Side-chain edits in an antibody Fv modelled against CheA

The target was the chemotaxis protein CheA from Aquisphaera, possibly a single domain of it.

Target sequence: MAVSDANSDMFREMFFEEARELLETLDSGLSGDGPPGDSPKRWDPVYRAAHSLKGAAAMVGLAGISQQALAMEKALGQLRTGAAAWGAEISQSLGGQRARLVELIDDEEKRFRAP

Starting Fv: VH: QVQLQQSGAELVKPGASVKLSCKASGYDFKYDFIYWVKQRPGQGLEWIGEIESSFGNTNFNEKFKSKATLTVDKSSSTAYMQLSSLTSEDSAVYYCTRDVFFGYWGQGTLVTVSA VL: DIQMTQSPASLSVSVGETVTITCRASENIGNALAWYQQKQGKSPQLLVYAASYLADGVPSRFSGSGSGTQYSLKINSLQSEDFGSYYCQHVYTDVLTFGGGTKLEIK

In silico complex, binder last:
């Protein structure tokens, strides 16, 4: 848990706003046949979303979220370099990781906004 | 469009430090990676390290970990590399690049270390 | 670290010839490989990414191929503007390494 003060609360508020945008990028990118395009670079925007979520979560002391985003970042990194290809096994694994990430973010946001 | 504009040539003495800049333009400098590459005269390319533009996370080639320090200034869309304790082995052209496959390169900055 | 062994180190060829440059990785890099061209006095430029995809604006006489540990860059019908140095690079791990380079000279 990050040390709480006025600046820390501001950064956490910004985190949850950015996290929604980044999750939308992950959701749309992991749908169906993946993002548009014919080359492994099509995964780069999805990779960057996971990487950014990892960094943003770490910055505000949300280590569980950062760790889950790191796991997704690693798999997406292999997709964007061409080291792995989109298929049933990797889509199922990333789908499960995304669901876990959403749970962690929802739990922390609920905690942050509680009176 | 996308441009990486590097600072001008440096002539410095052994033992000194130098700080090189790489200004990004033509895109949103957010959630991006800036990579740094060294090329000694008549030699090949060496990757030095990278920095993520939004959160400042870095990763280094172990060879350069004690030589180079990477930072970013988000307000000016500028990445920096400081080279410390300069020796003649540090005389080289230094490039900044962007994208996982180094699709965009700065023009390079020549550093000459001379007594 | 993954080592990239590039060959030949230099090559003298004539305009119109076909050239093949090879790059061997010390371990499987899963097609996470790029090729760059560097003309004299200029910054490197991306030619090929993910082993076989041409970067935007690269002429179709360039092609990349390979898998696992063995990769090649082929230049069909060499043009005078193609001379310079060529480098391979892997992006498979967090530590990126380049091949030693191939200097292509026009005879």
């Amino acid at each position: 848990m990050a040390v709480s003060d006025a600046n820390s609360d501001m950064f956490r508020e910004m985190f949850f706003e950015e996290a929604r945008e980044l999750l939308e990028t992950l959701d749309s990118g992991l749908s169906g046949d993946g993002p548009p395009g014919d080359s492994p670079k099509r995964w780069d925007p999805v990779y960057r979303a996971a990487h950014s979520l990892k960094g943003a979560a770490a910055m505000v002391g949300l280590a569980g979220i950062s760790q889950q985003a790191l796991a997704m970042e690693k798999a997406l990194g292999q997709l964007r370099t061409g080291a792995a290809a989109w298929g049933a096994e990797i889509s199922q694994s990333l789908g499960g990781q995304r669901a876990r990430l959403v749970e962690l973010i929802d739990d922390e946001e609920k905690r942050f906004r509680a009176p | 469009q996308v441009q990486l504009q590097q600072s001008g040539a440096e002539l410095v003495k052994p033992g000194a430090s130098v700080k090189l800049s790489c200004k990004a333009s033509g895109y949103d400098f957010k959630y991006d990676f800036i990579y740094w590459v060294k090329q000694r005269p008549g030699q090949g390319l060496e990757w030095i390290g990278e920095i993520e533009s939004s959160f400042g996370n870095t990763n280094f080639n172990e060879k350069f970990k004690s030589k180079a320090t990477l930072t970013v200034d988000k307000s000016s869309s500028t990445a920096y590399m400081q080279l410390s304790s300069l020796t003649s082995e540090d005389s080289a052209v230094y490039y900044c690049t962007r994208d996982v496959f180094f699709g965009y390169w700065g023009q390079g900055t020549l550093v000459t270390v001379s007594a | 670290d993954i080592q990239m062994t590039q060959s030949p180190a230099s090559l003298s060829v004539s305009v119109g010839e076909t050239v093949t440059i090879t790059c061997r990785a010390s371990e499987n890099i899963g097609n996470a490989l790029a090729w760059y061209q560097q003309k004299q006095g200029k910054s490197p430029q991306l030619l090929v990414y993910a082993a076989s995809y041409l970067a935007d604006g690269v002429p179709s006489r360039f092609s990349g191929s390979g898998s696992g540990t063995q990769y090649s860059l082929k230049i069909n019908s060499l043009q005078s503007e193609d001379f310079g140095s060529y480098y391979c690079q892997h992006v498979y791990t967090d530590v990126l390494t380049f091949g030693g380079g191939t200097k292509l000279e026009i005879k």

All structures and changes in binding described here were computed, and none was measured.

The first step made H:F55Y and L:Y53K in the starting design, the initial reference (H: and L: mark the binder's heavy and light chains, each numbered sequentially; unprefixed residues are the target's). H:Phe55 had packed against Ser52, Ala56 and Met59, and L:Tyr53 against Ser39 and Pro40. Grafting the pair onto the reference was predicted to loosen its grip severely. No reliable complex emerged. A hydroxyl may have suited the largely nonpolar patch poorly, or lysine may have been a poor substitute for a ring against proline.

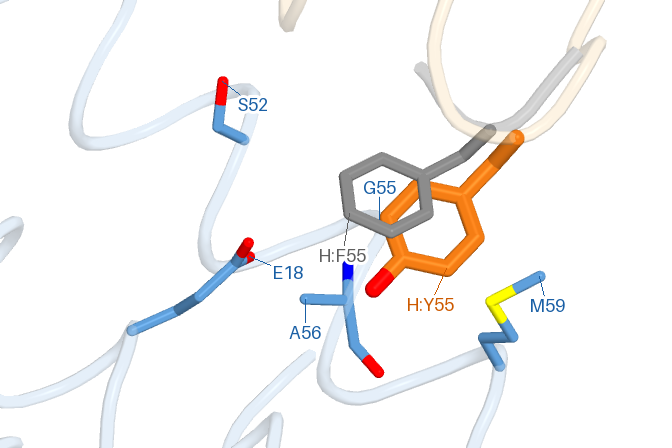
H:F55Y overlaid on the reference pose near Glu18, Ser52, Gly55, Ala56 and Met59, with the old side chain gray, the new one orange and target residues blue. Each close-up shows one of several predicted models, with close polar atoms joined by dashes; the description keeps to bonds found in a majority of the models.

The second step made H:N57F in CDR-H2, where the asparagine had grazed His51 and Gly55. Predicted binding was greatly weakened. The variant could not be placed with confidence, so no contacts explained why the ring fared badly in this setting.

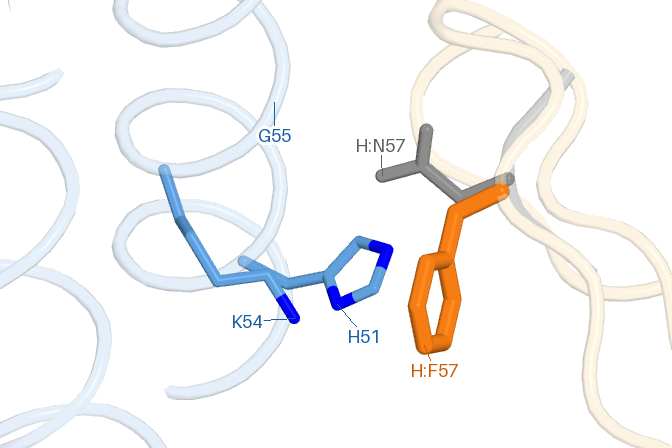
H:N57F overlaid on the reference pose near His51, Lys54 and Gly55.

The third step combined L:A50D with L:Y92F. L:Ala50 had rested on Pro40, and L:Tyr92 on Ala83. In short, much worse binding was likely. Again there was no dependable pose. Placing a carboxylate against proline could have cost hydration without supplying a partner, although the lost tyrosine hydroxyl might also have mattered.

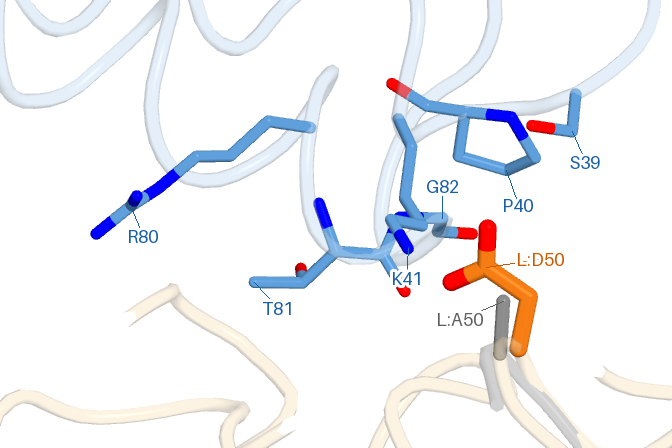
L:A50D overlaid on the reference pose near Ser39, Pro40, Lys41, Arg80, Thr81 and Gly82.

The fourth step paired H:Y31G with L:I29L. H:Tyr31 had hydrogen-bonded to Glu18 and packed on Leu22 and Ser52, whereas L:Ile29 had no stable contact. Modelled affinity was similar to that of the reference, which was retained. The glycine backbone bonded to Arg48, and L:Leu29 brushed Ala83. The salt bridge from H:Lys30 to Glu18 disappeared, but so did the unfavorable proximity of H:Asp99 to Asp44, so gains and losses may have cancelled.

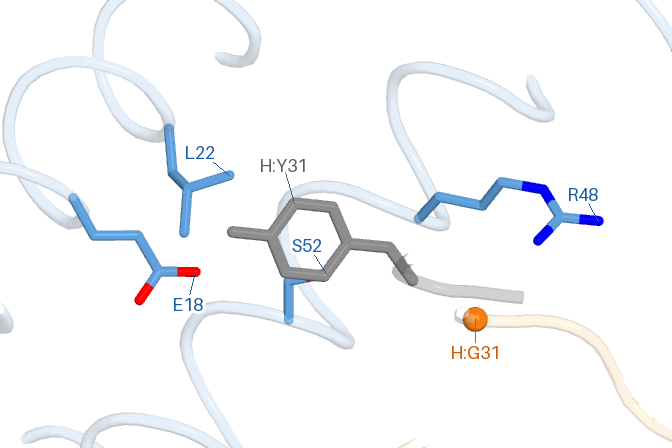
H:Y31G with Glu18, Leu22, Arg48 and Ser52.

The fifth step introduced H:F101Q and H:G103E in CDR-H3. H:Phe101 had lain against Lys41 and Thr81, and H:Gly103 had no lasting contact. Given these edits, the variant was expected to surpass the reference, and it became the new one. H:Glu103 formed a salt bridge with Lys41, and H:Gln101 packed on Arg80. Elsewhere, H:Tyr31 gained a hydrogen bond to Glu21, and H:Phe33 exchanged Tyr47 for Ser52. Pairing the lysine with an acid plausibly helped, though neither edit was tested alone.

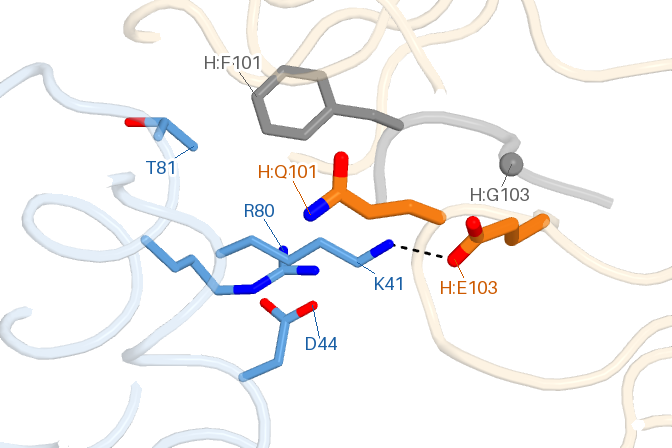
H:F101Q and H:G103E with Lys41, Asp44, Arg80 and Thr81.

The sixth step made L:N31D in CDR-L1, where the asparagine had only skimmed Thr81. This edit was predicted to loosen the grip markedly. The aspartate lay lightly against Thr81, Gly82 and Ala83, and the backbone hydrogen bond from L:Gly30 to Thr81 was lost, although H:Asp99 gained a salt bridge with Arg80. An acid with no positive partner may have unsettled this close backbone approach.

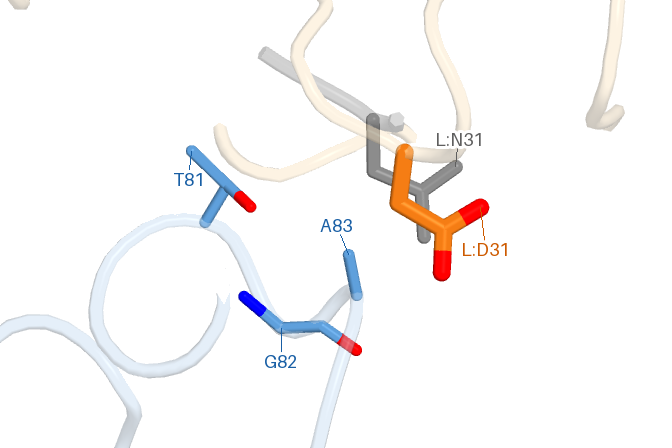
L:N31D with Thr81, Gly82 and Ala83.

The seventh step made L:A32K, at an alanine by then in slight contact with Thr81. Computed binding was far weaker than that of the reference. No trustworthy pose was obtained, but a long, charged side chain may have lacked room beside Thr81.

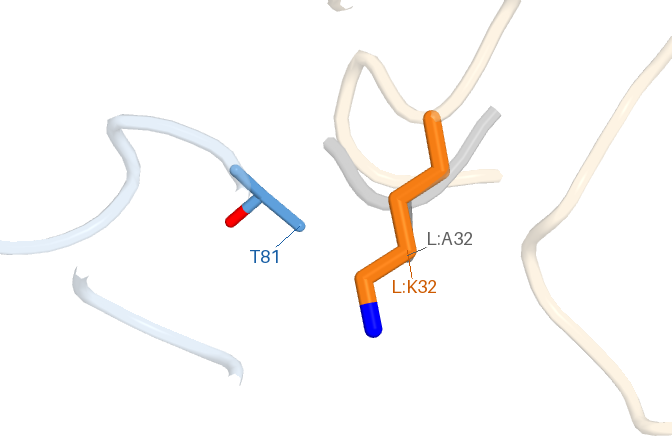
L:A32K with Thr81.

The eighth step joined H:D32K to H:N57H. H:Asp32 had grazed Arg48, and H:Asn57 now packed on Gly55 and Met59. The likely result was much worse binding. The complex could not be modelled reliably. Reversing a charge next to Arg48 could have introduced repulsion, but the histidine's share remained unknown.

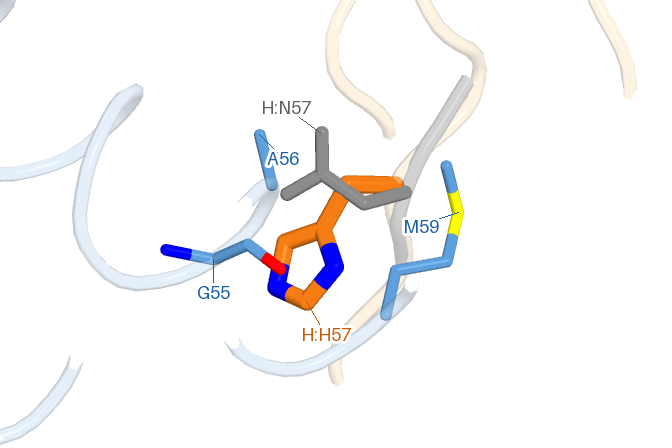
H:N57H overlaid on the reference pose near Gly55, Ala56 and Met59.

The ninth step combined H:E50L and L:N31T. H:Glu50 had hydrogen-bonded to His51, and L:Asn31 had lightly touched Thr81. Predicted affinity was lower than the reference's. The leucine found no stable partner, while the threonine bonded to the Gly82 backbone. The pose shifted, bringing H:Asp99 into a salt bridge with Arg80 and separating H:Lys30 and H:Tyr31 from Glu21. Leucine cannot hydrogen-bond through its side chain, which may have freed the Fv to slip, though replacing L:Asn31 had already proved costly.

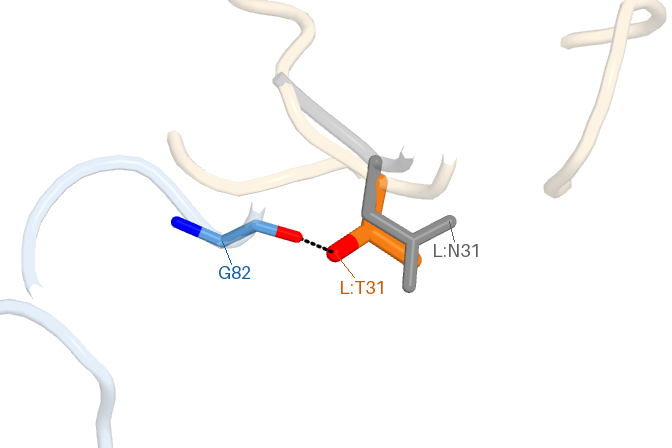
L:N31T with Gly82, the earlier binder overlaid on the new pose.

The tenth step made H:Y31Q and L:A50V. The tyrosine had hydrogen-bonded to Glu18 and Glu21 and packed on both and on Leu22, while the alanine now rested on Thr81. Given these edits, the variant was expected roughly to equal the reference, which stayed in place. H:Gln31 kept the Leu22 contact and bonded to Thr25 and the Glu21 backbone, and its own backbone bonded to Arg48. L:Val50 still packed on Thr81, and H:Phe55 traded Glu18 and Leu22 for Met59 and Val60. As in the fourth step, alternative contacts seemed to make the tyrosine dispensable.

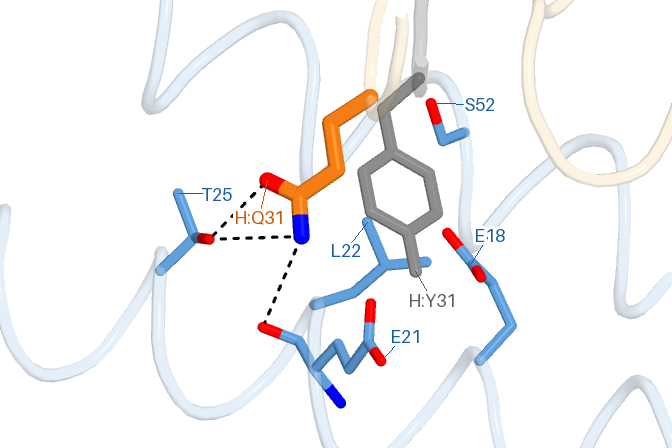
H:Y31Q with Glu18, Glu21, Leu22, Thr25 and Ser52.

The eleventh step paired H:E52D with H:N57F. H:Glu52 had hydrogen-bonded to Ser52, and H:Asn57 had packed on Gly55 and Met59. Grafting the pair onto the reference was predicted to improve its grip, and both edits were carried forward. The shorter H:Asp52 only brushed Ser52, but H:Phe57 spread across His51, Ser52, Gly55, Ala56 and Met59. H:Val100 also gained packing on Asp44 and a backbone bond to Arg80. Glycine and alanine leave a shallow helical surface on which a ring can lie. Since H:N57F alone had fared badly in the second step, it probably needed the shorter neighbor, the earlier CDR-H3 edits, or both.

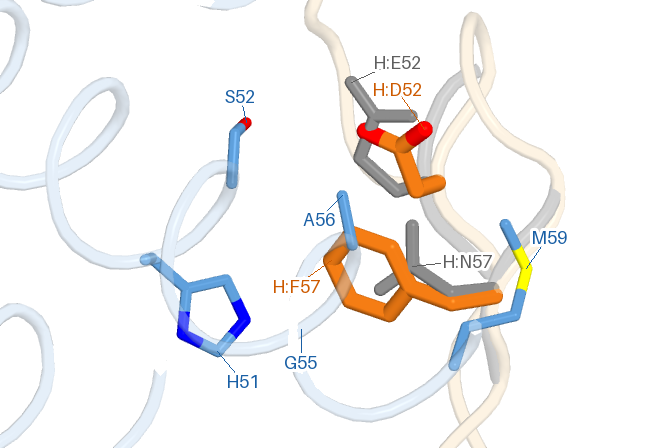
H:N57F and H:E52D with His51, Ser52, Gly55, Ala56 and Met59.

The twelfth step made L:G30R, at the glycine whose backbone bonded to Thr81. Modelled binding was sharply weakened. The arginine made only glancing contact with Gln78 and Ala83. H:Asp99 paired with Arg80, but H:Val100 lost its newly gained contacts and H:Phe57 left Ser52. Glycine's small size or backbone freedom may have been what allowed the loop to sit so close.

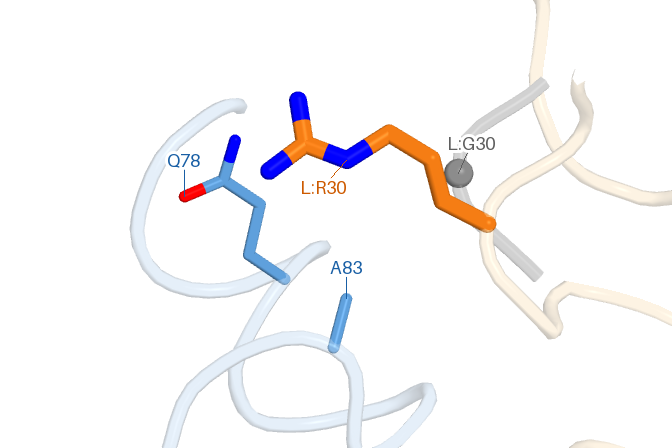
L:G30R with Gln78 and Ala83.

The thirteenth step combined H:F57D and L:G30K, replacing the ring that covered the surface from His51 to Met59 and the glycine bonded to Thr81. In brief, worse binding was likely. H:Asp57 made no persistent contact, and L:Lys30 packed on Ala83. The pose moved, linking H:Asp32 to Arg48 and H:Asp52 to His51 while breaking the CDR-H1 contacts with Glu21. The lost aromatic packing and the lost glycine could each have contributed.

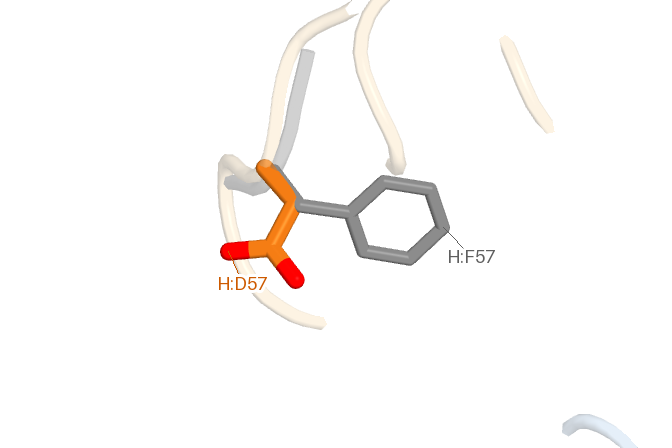
H:F57D, with the earlier binder overlaid on the new pose and no target residue near enough to draw.

The fourteenth step made H:S54L in CDR-H2, where the serine had just reached Met14. Computed affinity was higher, and this variant became the reference. The leucine packed on Glu18, while H:Tyr31 gave up its packing and hydrogen bond there. A glutamate has a nonpolar stem beneath its charged tip, and covering that stem probably outweighed the lost contacts.

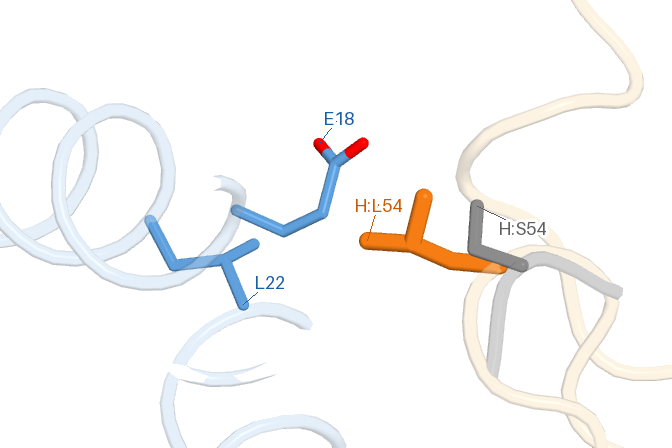
H:S54L with Glu18 and Leu22.

The fifteenth step introduced H:Q101V and H:E103Q. H:Gln101 had lightly touched Asp44 and Arg80, and H:Glu103 had formed the salt bridge with Lys41. Given these edits, the variant was expected to fall far short of the reference. It yielded no credible pose. Neutralizing the lysine's partner was a plausible cause, consistent with the fifth step, although a branched valine might also have disturbed the loop.

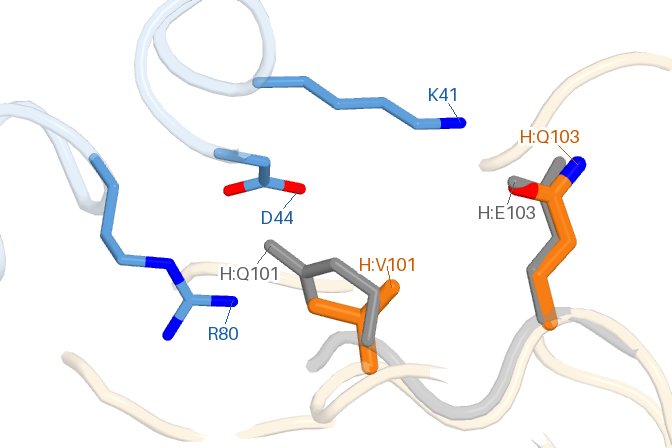
H:E103Q and H:Q101V overlaid on the reference pose near Lys41, Asp44 and Arg80.

The sixteenth step made L:A50W in CDR-L2, where the alanine packed on Thr81. Grafting it onto the reference was predicted to loosen the grip greatly. The tryptophan packed on Pro40, Arg80 and Thr81 and bonded to the Arg80 backbone, but H:Val100 lost its packing on Asp44, Tyr47 and Arg48. The large ring apparently won its contacts by prying CDR-H3 away, whereas the smaller valine had been tolerated here.

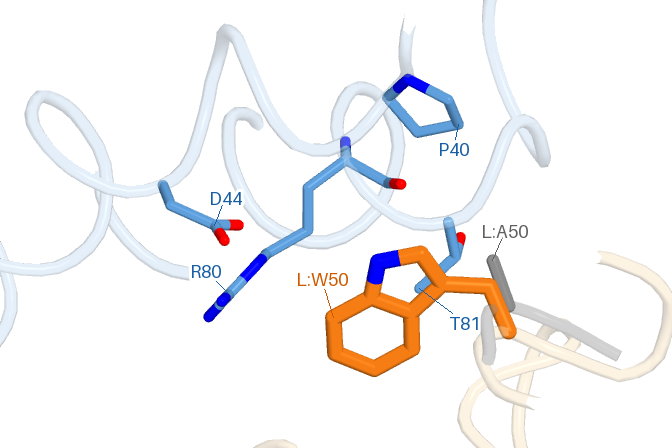
L:A50W with Pro40, Asp44, Arg80 and Thr81.

The best design was therefore that of the fourteenth step, carrying H:E52D, H:S54L, H:N57F, H:F101Q and H:G103E with an unchanged light chain. Its interface was modelled with confidence, and it was predicted to bind far better than the start.

Final Fv: VH: QVQLQQSGAELVKPGASVKLSCKASGYDFKYDFIYWVKQRPGQGLEWIGEIDSLFGFTNFNEKFKSKATLTVDKSSSTAYMQLSSLTSEDSAVYYCTRDVQFEYWGQGTLVTVSA VL: DIQMTQSPASLSVSVGETVTITCRASENIGNALAWYQQKQGKSPQLLVYAASYLADGVPSRFSGSGSGTQYSLKINSLQSEDFGSYYCQHVYTDVLTFGGGTKLEIK

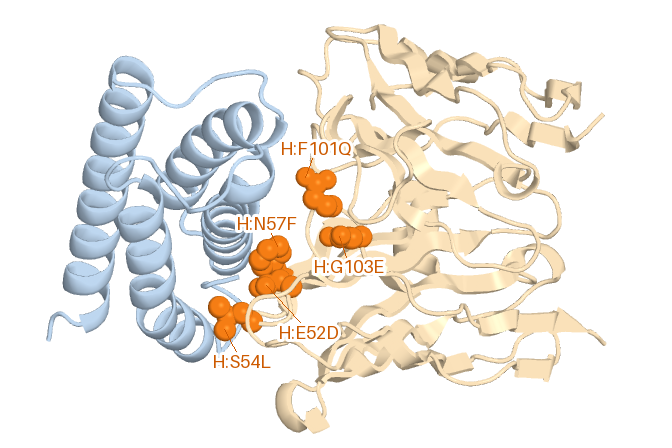
The final complex, with the target pale blue, the binder pale orange and side chains that differ from the start as orange spheres.

Overall, the predictions favored nonpolar side chains in CDR-H2 against the target's helices: H:Leu54 on Glu18, H:Phe55 among Met14, Phe15, Glu18, Leu22 and Ala56, and H:Phe57 across the surface from His51 to Met59, accompanied by the short H:Asp52. H:Phe33 covered Arg48, His51 and Ser52, and the compact H:Val100 sat among Asp44, Tyr47, Arg48 and Arg80. Around this packing they favored complementary charges, with H:Glu103 at Lys41 (alongside H:Gln101), H:Asp99 at Arg48, H:Lys30 at Glu18 and L:Asp94 at Lys54, despite nearby Glu73. H:Glu50 supplied a hydrogen bond to His51, while H:Tyr31 appeared replaceable.

In the light chain, the predictions favored keeping L:Tyr49 and L:Tyr53 against the stretch from Ser39 to Lys41, and small residues near Thr81, namely L:Gly30, L:Asn31, L:Ala32 and L:Ala50. They disfavored bulk or new charge at those small positions, variants that removed the acids facing Lys41, Arg48 or His51, and added contacts that came at the expense of the packing around H:Val100.